The target is an ArsR family transcriptional regulator from the Terrabacteria group: MTAQLELVETFAALGDPVRQLIVERLAEGDATVNELAALFPISLQAVSRHIKVLEAAGVVSRSRVAQSRPVHLEAASLIRTADWLEAHRLRLESRYERLDAVLEELKES

The starting binder is a 115-residue nanobody (VHH): QLQLVESGGGLVQAGGSMRLSCAASRNFSPDVVGWHRQAPGKQRELVAKILRLLIGYADSVKGRFTISRDNTKNTVYLQMNSLKVEDTAVYYCAAYIFSTGALYWGQGTQVTVSS

Co-folded model of the target and the binder:
Amino acid sequence: MTAQLELVETFAALGDPVRQLIVERLAEGDATVNELAALFPISLQAVSRHIKVLEAAGVVSRSRVAQSRPVHLEAASLIRTADWLEAHRLRLESRYERLDAVLEELKES
Amino acid sequence: QLQLVESGGGLVQAGGSMRLSCAASRNFSPDVVGWHRQAPGKQRELVAKILRLLIGYADSVKGRFTISRDNTKNTVYLQMNSLKVEDTAVYYCAAYIFSTGALYWGQGTQVTVSS
């Protein structure tokens, strides 16, 4: 899978308010599907479905610790998304800086 | 210590309305707030919950109860309409904070619905 397709899948997975809140909770530490469902006002099955979407996009992973299957937030996926956004923010700032310079030249002329 | 204090309970006739309030003793920023209830001889059950903009209700109260919060007053409300005898219980508010894992419960307020 190309890097662009992985990025699109990550944004699609994060484009849901429930999944964003799941990521926010997992940023504070791993949790099982049952533990997440206890916090969310949706069914256990709905939480499980959201976790599958996040897992398929590489945003979370599942492990096995004794009898539990904790969900873990994968920093690498988030880093790629953040880097893409930062790169575009920097390009926009550079364009504003060039515009400011042109406007100052026009004032002096 | 942070305390949650419920108020607004009491006796009401079936078909009536009542509003419960849950106030925090000081400012805090819970991620999840909600109401639970426990009828005599039964397990405590969820009634309503807010997680940020997400709101959920137990099937038994949908369309009759409304949960809300006022962050400026650190208060959570439960508006209970069309009350039934089956709604008789001790109502507890709860709050949970993601960053600390802290779970807070109030001491409860009695709601009694007479036929």

The site is largely helical. Target residues P17, V18, L21, A38 and L39 lie in helices and, with loop residues F40 and P41, offer a hydrophobic surface, while E24, R25 and E28 add charge. Numbering is sequential along each chain and follows no antibody scheme.

In the starting nanobody, CDR2 lays L51 and L54 on the hydrophobic surface, K49 hydrogen-bonds to the backbone of target A38, and R52 forms a salt bridge with target E24. CDR3 brings Y96 and F98 against target L39, with F98 also reaching target R25. In CDR1, D31 sits near the like charge of target E24.

All structures and binding verdicts here are computed, not measured. Each variant edits the parent, meaning the best nanobody so far.

## L54Y+I55V+S99R

The L54Y+I55V+S99R variant is predicted to be strongly detrimental. In the parent, L54 nestles against target V18, L21 and P41, while I55 only grazes target P41 and S99 grazes target E28. The variant has no reliable pose, so its new contacts cannot be read. Tyrosine may be too bulky for the leucine's place, but the three edits cannot be separated.

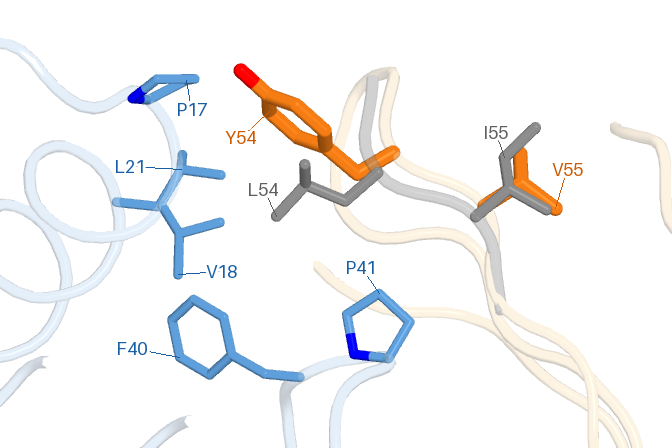
L54Y and I55V beside target V18, L21, F40 and P41, with old side chains in gray, new ones in orange and target residues in blue. In every panel, a dashed line is a polar contact in that particular model; some don't hold up in repeat predictions, and the text doesn't count them.

## K49R+R52F+L54N

Predicted binding after K49R+R52F+L54N is much weaker. These CDR2 positions supply the hydrogen bond to target A38, the salt bridge to target E24 and packing around target V18. Phenylalanine cannot form that salt bridge, asparagine is polar where the surface is greasy, and arginine changes the geometry of the hydrogen-bond donor. Any of these could explain why no convincing complex emerges.

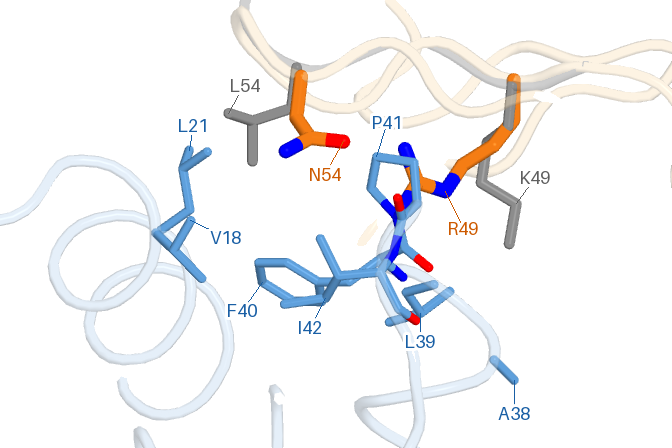
K49R and L54N overlaid on the parent's pose, near target V18, L21, A38 and P41.

## Y96I

Y96I is modelled as strongly destabilizing for binding. The parent's tyrosine, in CDR3, rests on target L39, and with isoleucine there the nanobody cannot be placed with confidence. The shorter, branched side chain apparently fails to stand in for the ring in this parent.

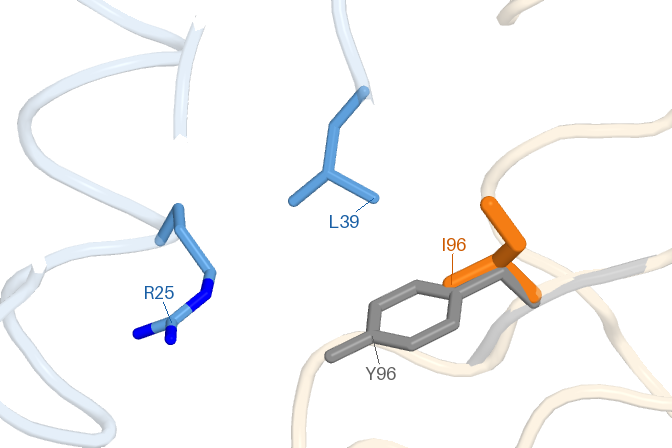
Y96I overlaid on the parent's pose, with target R25 and L39.

## V32S

For V32S, the prediction is a large decrease in binding. V32, in CDR1, only brushes target L39, yet the smaller, polar serine leaves no dependable pose. So light a contact does not explain the size of the loss.

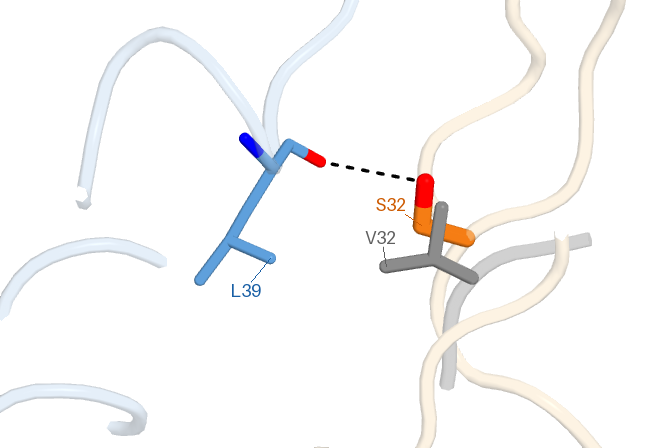
V32S beside target L39.

## K49V

The computed verdict on K49V is strongly detrimental. The lysine lies along target P41 and donates a hydrogen bond to the backbone of target A38. Valine has neither the reach nor a side-chain donor, which plausibly accounts for the lack of a settled pose.

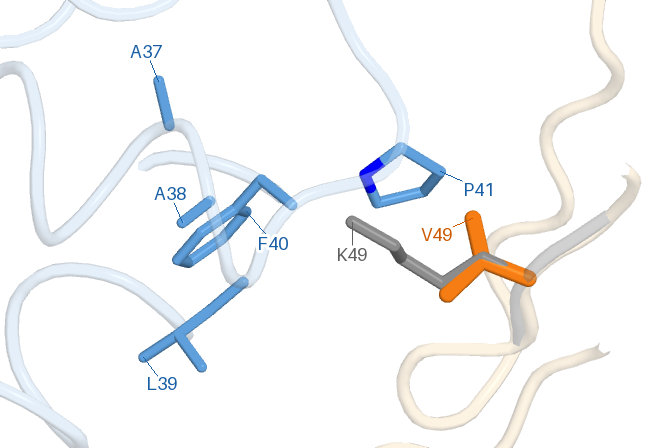
K49V overlaid on the parent's pose, alongside target A37 through P41.

## I55T+T100S

Binding after I55T+T100S is predicted to be stronger. In CDR2, T55 grazes target P41 just as the isoleucine does, and CDR3 position 100 has no persistent target contact before or after. Elsewhere, binder F98 actually loses its packing on target L39.

The contacts do not explain the gain, and neither edit can claim it alone. Both are carried forward in the new parent.

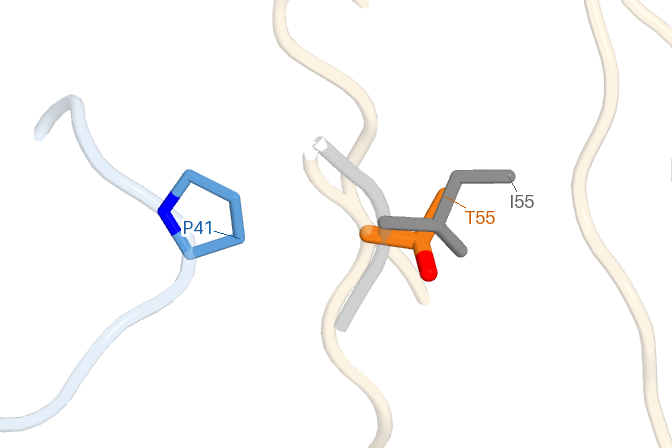
I55T beside target P41.

## V32S+T55I+Y96I

V32S+T55I+Y96I is expected to destabilize binding severely. In this parent both V32 and Y96 lean on target L39, so the variant shrinks two of that leucine's partners while restoring isoleucine near target P41. No trustworthy pose remains to show which edit matters most.

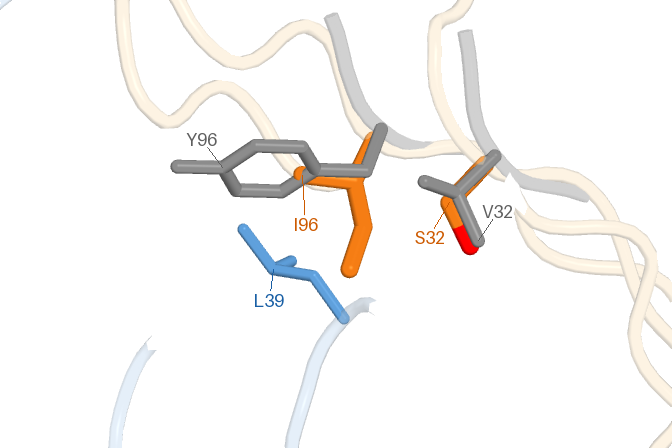
Y96I and V32S overlaid on the parent's pose, around target L39.

## P30K+T55I

With P30K+T55I, predicted binding decreases sharply. P30, in CDR1, has no lasting contact with the target, and T55 only skims target P41, so the parent's contacts say little about why the pose becomes uncertain. Replacing proline could alter the loop, or losing threonine could be the cost.

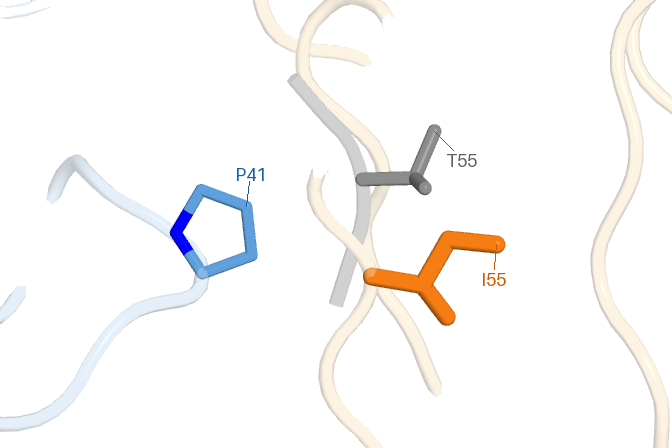
T55I beside target P41.

## Y96I on the T55, S100 parent

Y96I on this parent is predicted to be highly detrimental. The tyrosine still sits against target L39, and the isoleucine variant again lacks a credible pose. T55 and S100 are evidently not enough to make the ring dispensable.

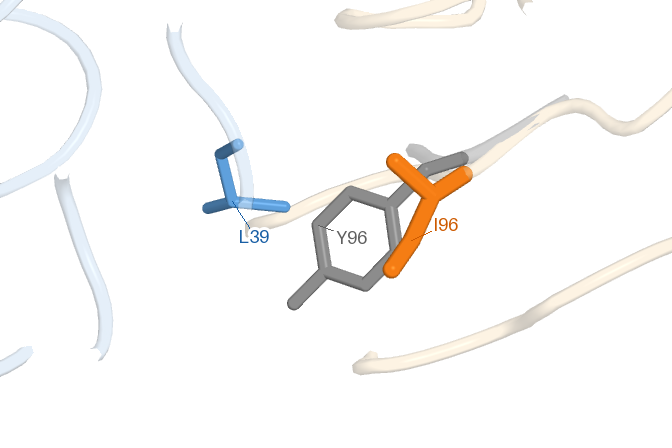
Y96I overlaid on the parent's pose, next to target L39.

## K49Y+L51I+R52W

Modelled binding after K49Y+L51I+R52W is far weaker. Large aromatics replace the two positive side chains that engage target A38 and E24. Between them, L51, which fits against target L21, F40 and P41, becomes an isomer branched closer to the backbone. Lost polar pairing and poor fit are both reasonable suspects, but there is no reliable complex to inspect.

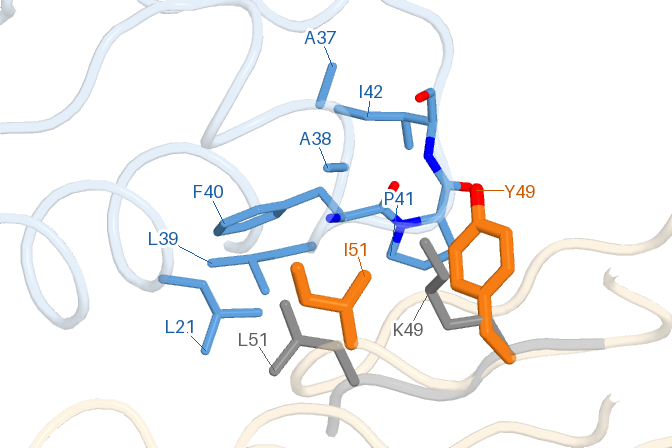
K49Y and L51I overlaid on the parent's pose, with target L21, A38, F40 and P41.

## F28I+P30K+Y96I

F28I+P30K+Y96I is computed to be stabilizing for binding. I96 keeps the tyrosine's contact with target L39, while CDR1 positions 28 and 30 make no sustained target contact in either design.

The surrounding interface shifts, however. Binder F98 gains target L21 and regains L39, binder L54 trades target L21 for F40, and binder L51 lets go of target P41. Binder D31 also no longer lies close to target E24, which should ease their repulsion.

Since Y96I alone fares badly on the same parent, F28I, P30K or both must change how it is tolerated, perhaps by reshaping CDR1 and its packing against CDR3. All three edits pass into the new parent.

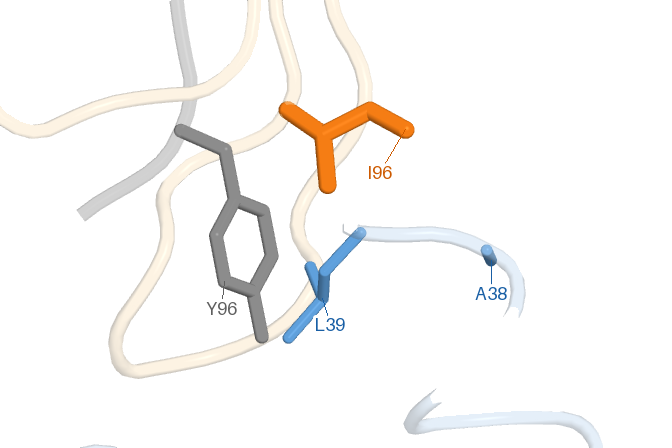
Y96I beside target A38 and L39.

## F98K

F98K brings a steep decrease in predicted binding. The parent's ring now spans target L21, E24, R25 and L39, linking the hydrophobic and charged parts of the site. Lysine could in principle pair with target E24, but no well-defined pose appears. The likely costs are the loss of a broad packing face and a new positive charge near target R25.

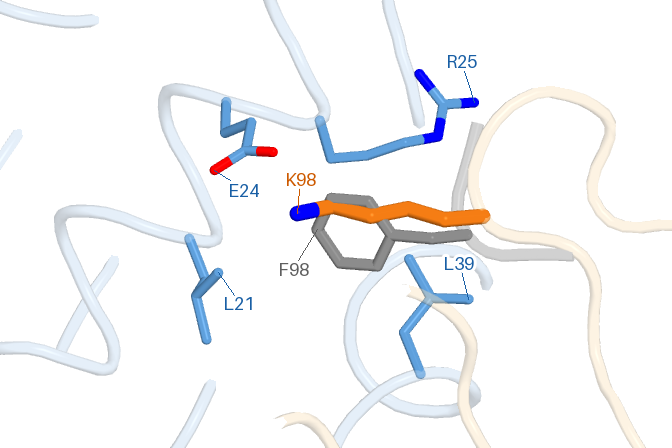
F98K overlaid on the parent's pose, among target L21, E24, R25 and L39.

## L54F+S99W

The L54F+S99W variant comes out strongly detrimental in the prediction. L54 fits against target V18, F40 and P41, and S99 rests on target E28. Both become larger aromatics, and the nanobody's placement turns uncertain. Crowding at position 54 would also fit the earlier L54Y variant, though neither aromatic is tested alone.

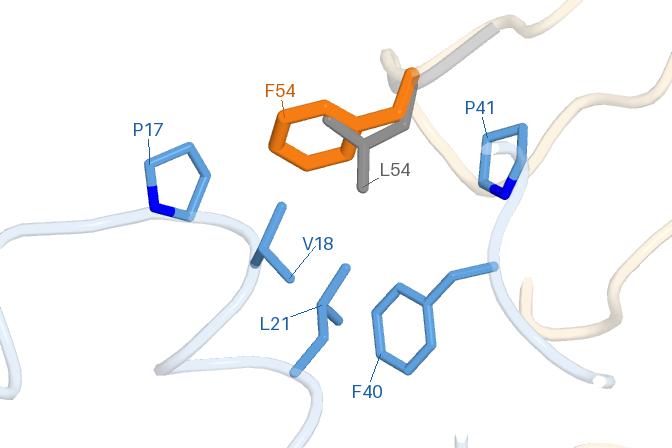
L54F overlaid on the parent's pose, near target V18, L21, F40 and P41.

## K49L+L54A+T55I

Binding after K49L+L54A+T55I is expected to be much weaker. Here K49 hydrogen-bonds to the backbone of both target A38 and F40, which a leucine side chain cannot do. Alanine removes most of the side chain covering target V18, F40 and P41, and T55I alters a glancing contact with target P41. The variant has no secure pose, and the earlier K49V result suggests that losing the lysine could be sufficient.

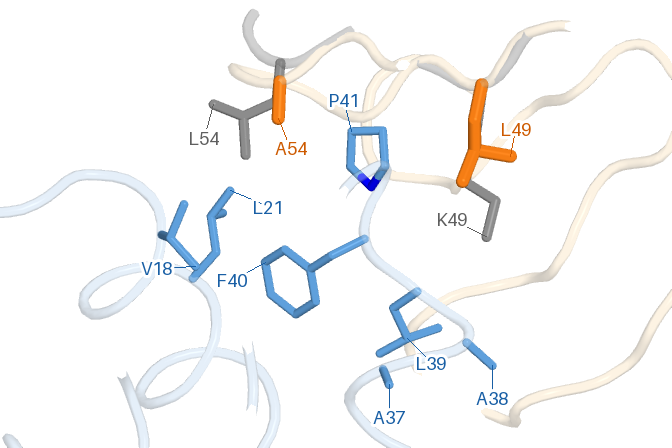
K49L and L54A overlaid on the parent's pose, with target V18, A38, F40 and P41.

## R52A

R52A is predicted to destabilize binding greatly. The arginine does two jobs, lying against target L21 and pairing its charge with target E24. Alanine is uncharged and probably too short to keep the packing, and no convincing pose survives. This single edit shows that the arginine matters in the model, without separating its two roles.

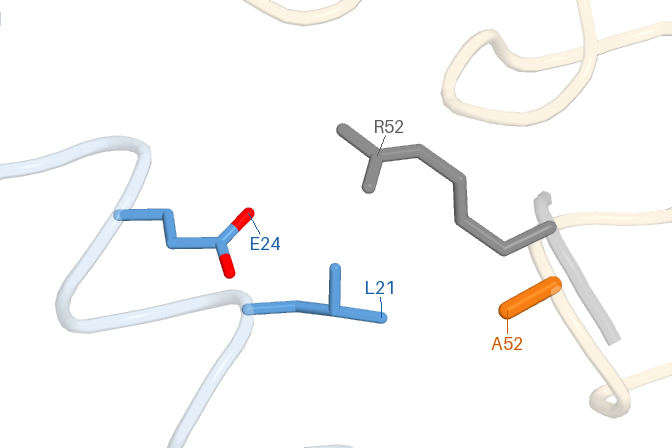
R52A beside target L21 and E24.

## V32S on the I28, K30, I96 parent

For V32S on this parent, predicted binding increases. Serine keeps the valine's packing on target L39 and adds a hydrogen bond to that residue's backbone. Elsewhere, binder L51 picks up target L39, binder L54 recovers target L21, and binder I96 reaches target A38.

The same edit is very costly in the starting design. The intervening edits presumably position CDR1 so that the serine can find a partner, offsetting the cost of putting a polar group in the interface. V32S is kept.

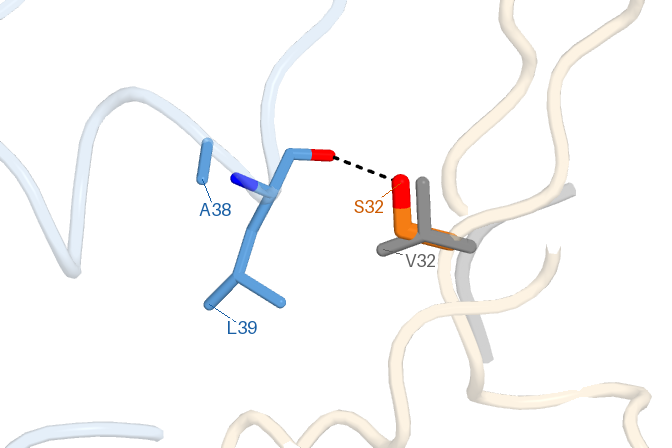
V32S beside target A38 and L39.

## The resulting design

The best design overall carries F28I+P30K+V32S+I55T+Y96I+T100S: QLQLVESGGGLVQAGGSMRLSCAASRNISKDSVGWHRQAPGKQRELVAKILRLLTGYADSVKGRFTISRDNTKNTVYLQMNSLKVEDTAVYYCAAIIFSSGALYWGQGTQVTVSS

Its interface is confidently modelled, and its predicted binding is far better than that of the start.

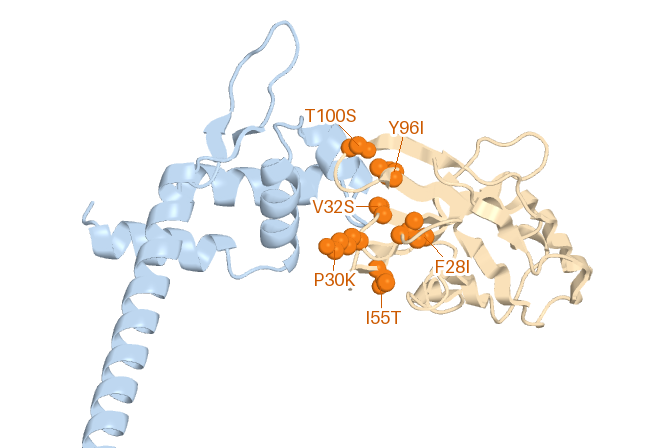
The whole final complex, with the target in pale blue, the binder in pale orange and side chains that differ from the start as orange spheres.

## What this target wants

The predictions favor hydrophobic cover over target V18, L21, L39, F40 and P41. Binder L51 and L54 supply medium-sized aliphatic side chains, and the aromatic F98 extends the cover to target E24 and R25. Support for the leucines is less direct, since they are only ever changed alongside other residues, as is the small S99 against target E28.

They also favor well-placed polar partners on the binder: lysine at 49 for the backbone of target A38, arginine at 52 for target E24, and serine at 32 for the backbone of target L39. Context matters, since I96 succeeds only in company with the CDR1 edits F28I+P30K, and S32 only in a parent that carries all three. T55 and S100 are favored as a pair despite making little or no contact.

The edits to avoid, on these predictions, are trading binder K49 or R52 for uncharged side chains and replacing the F98 ring with lysine. Variants with an aromatic, polar or very small residue at binder position 54 also fare badly. Around target L39, an edit is best judged together with the loops that present it.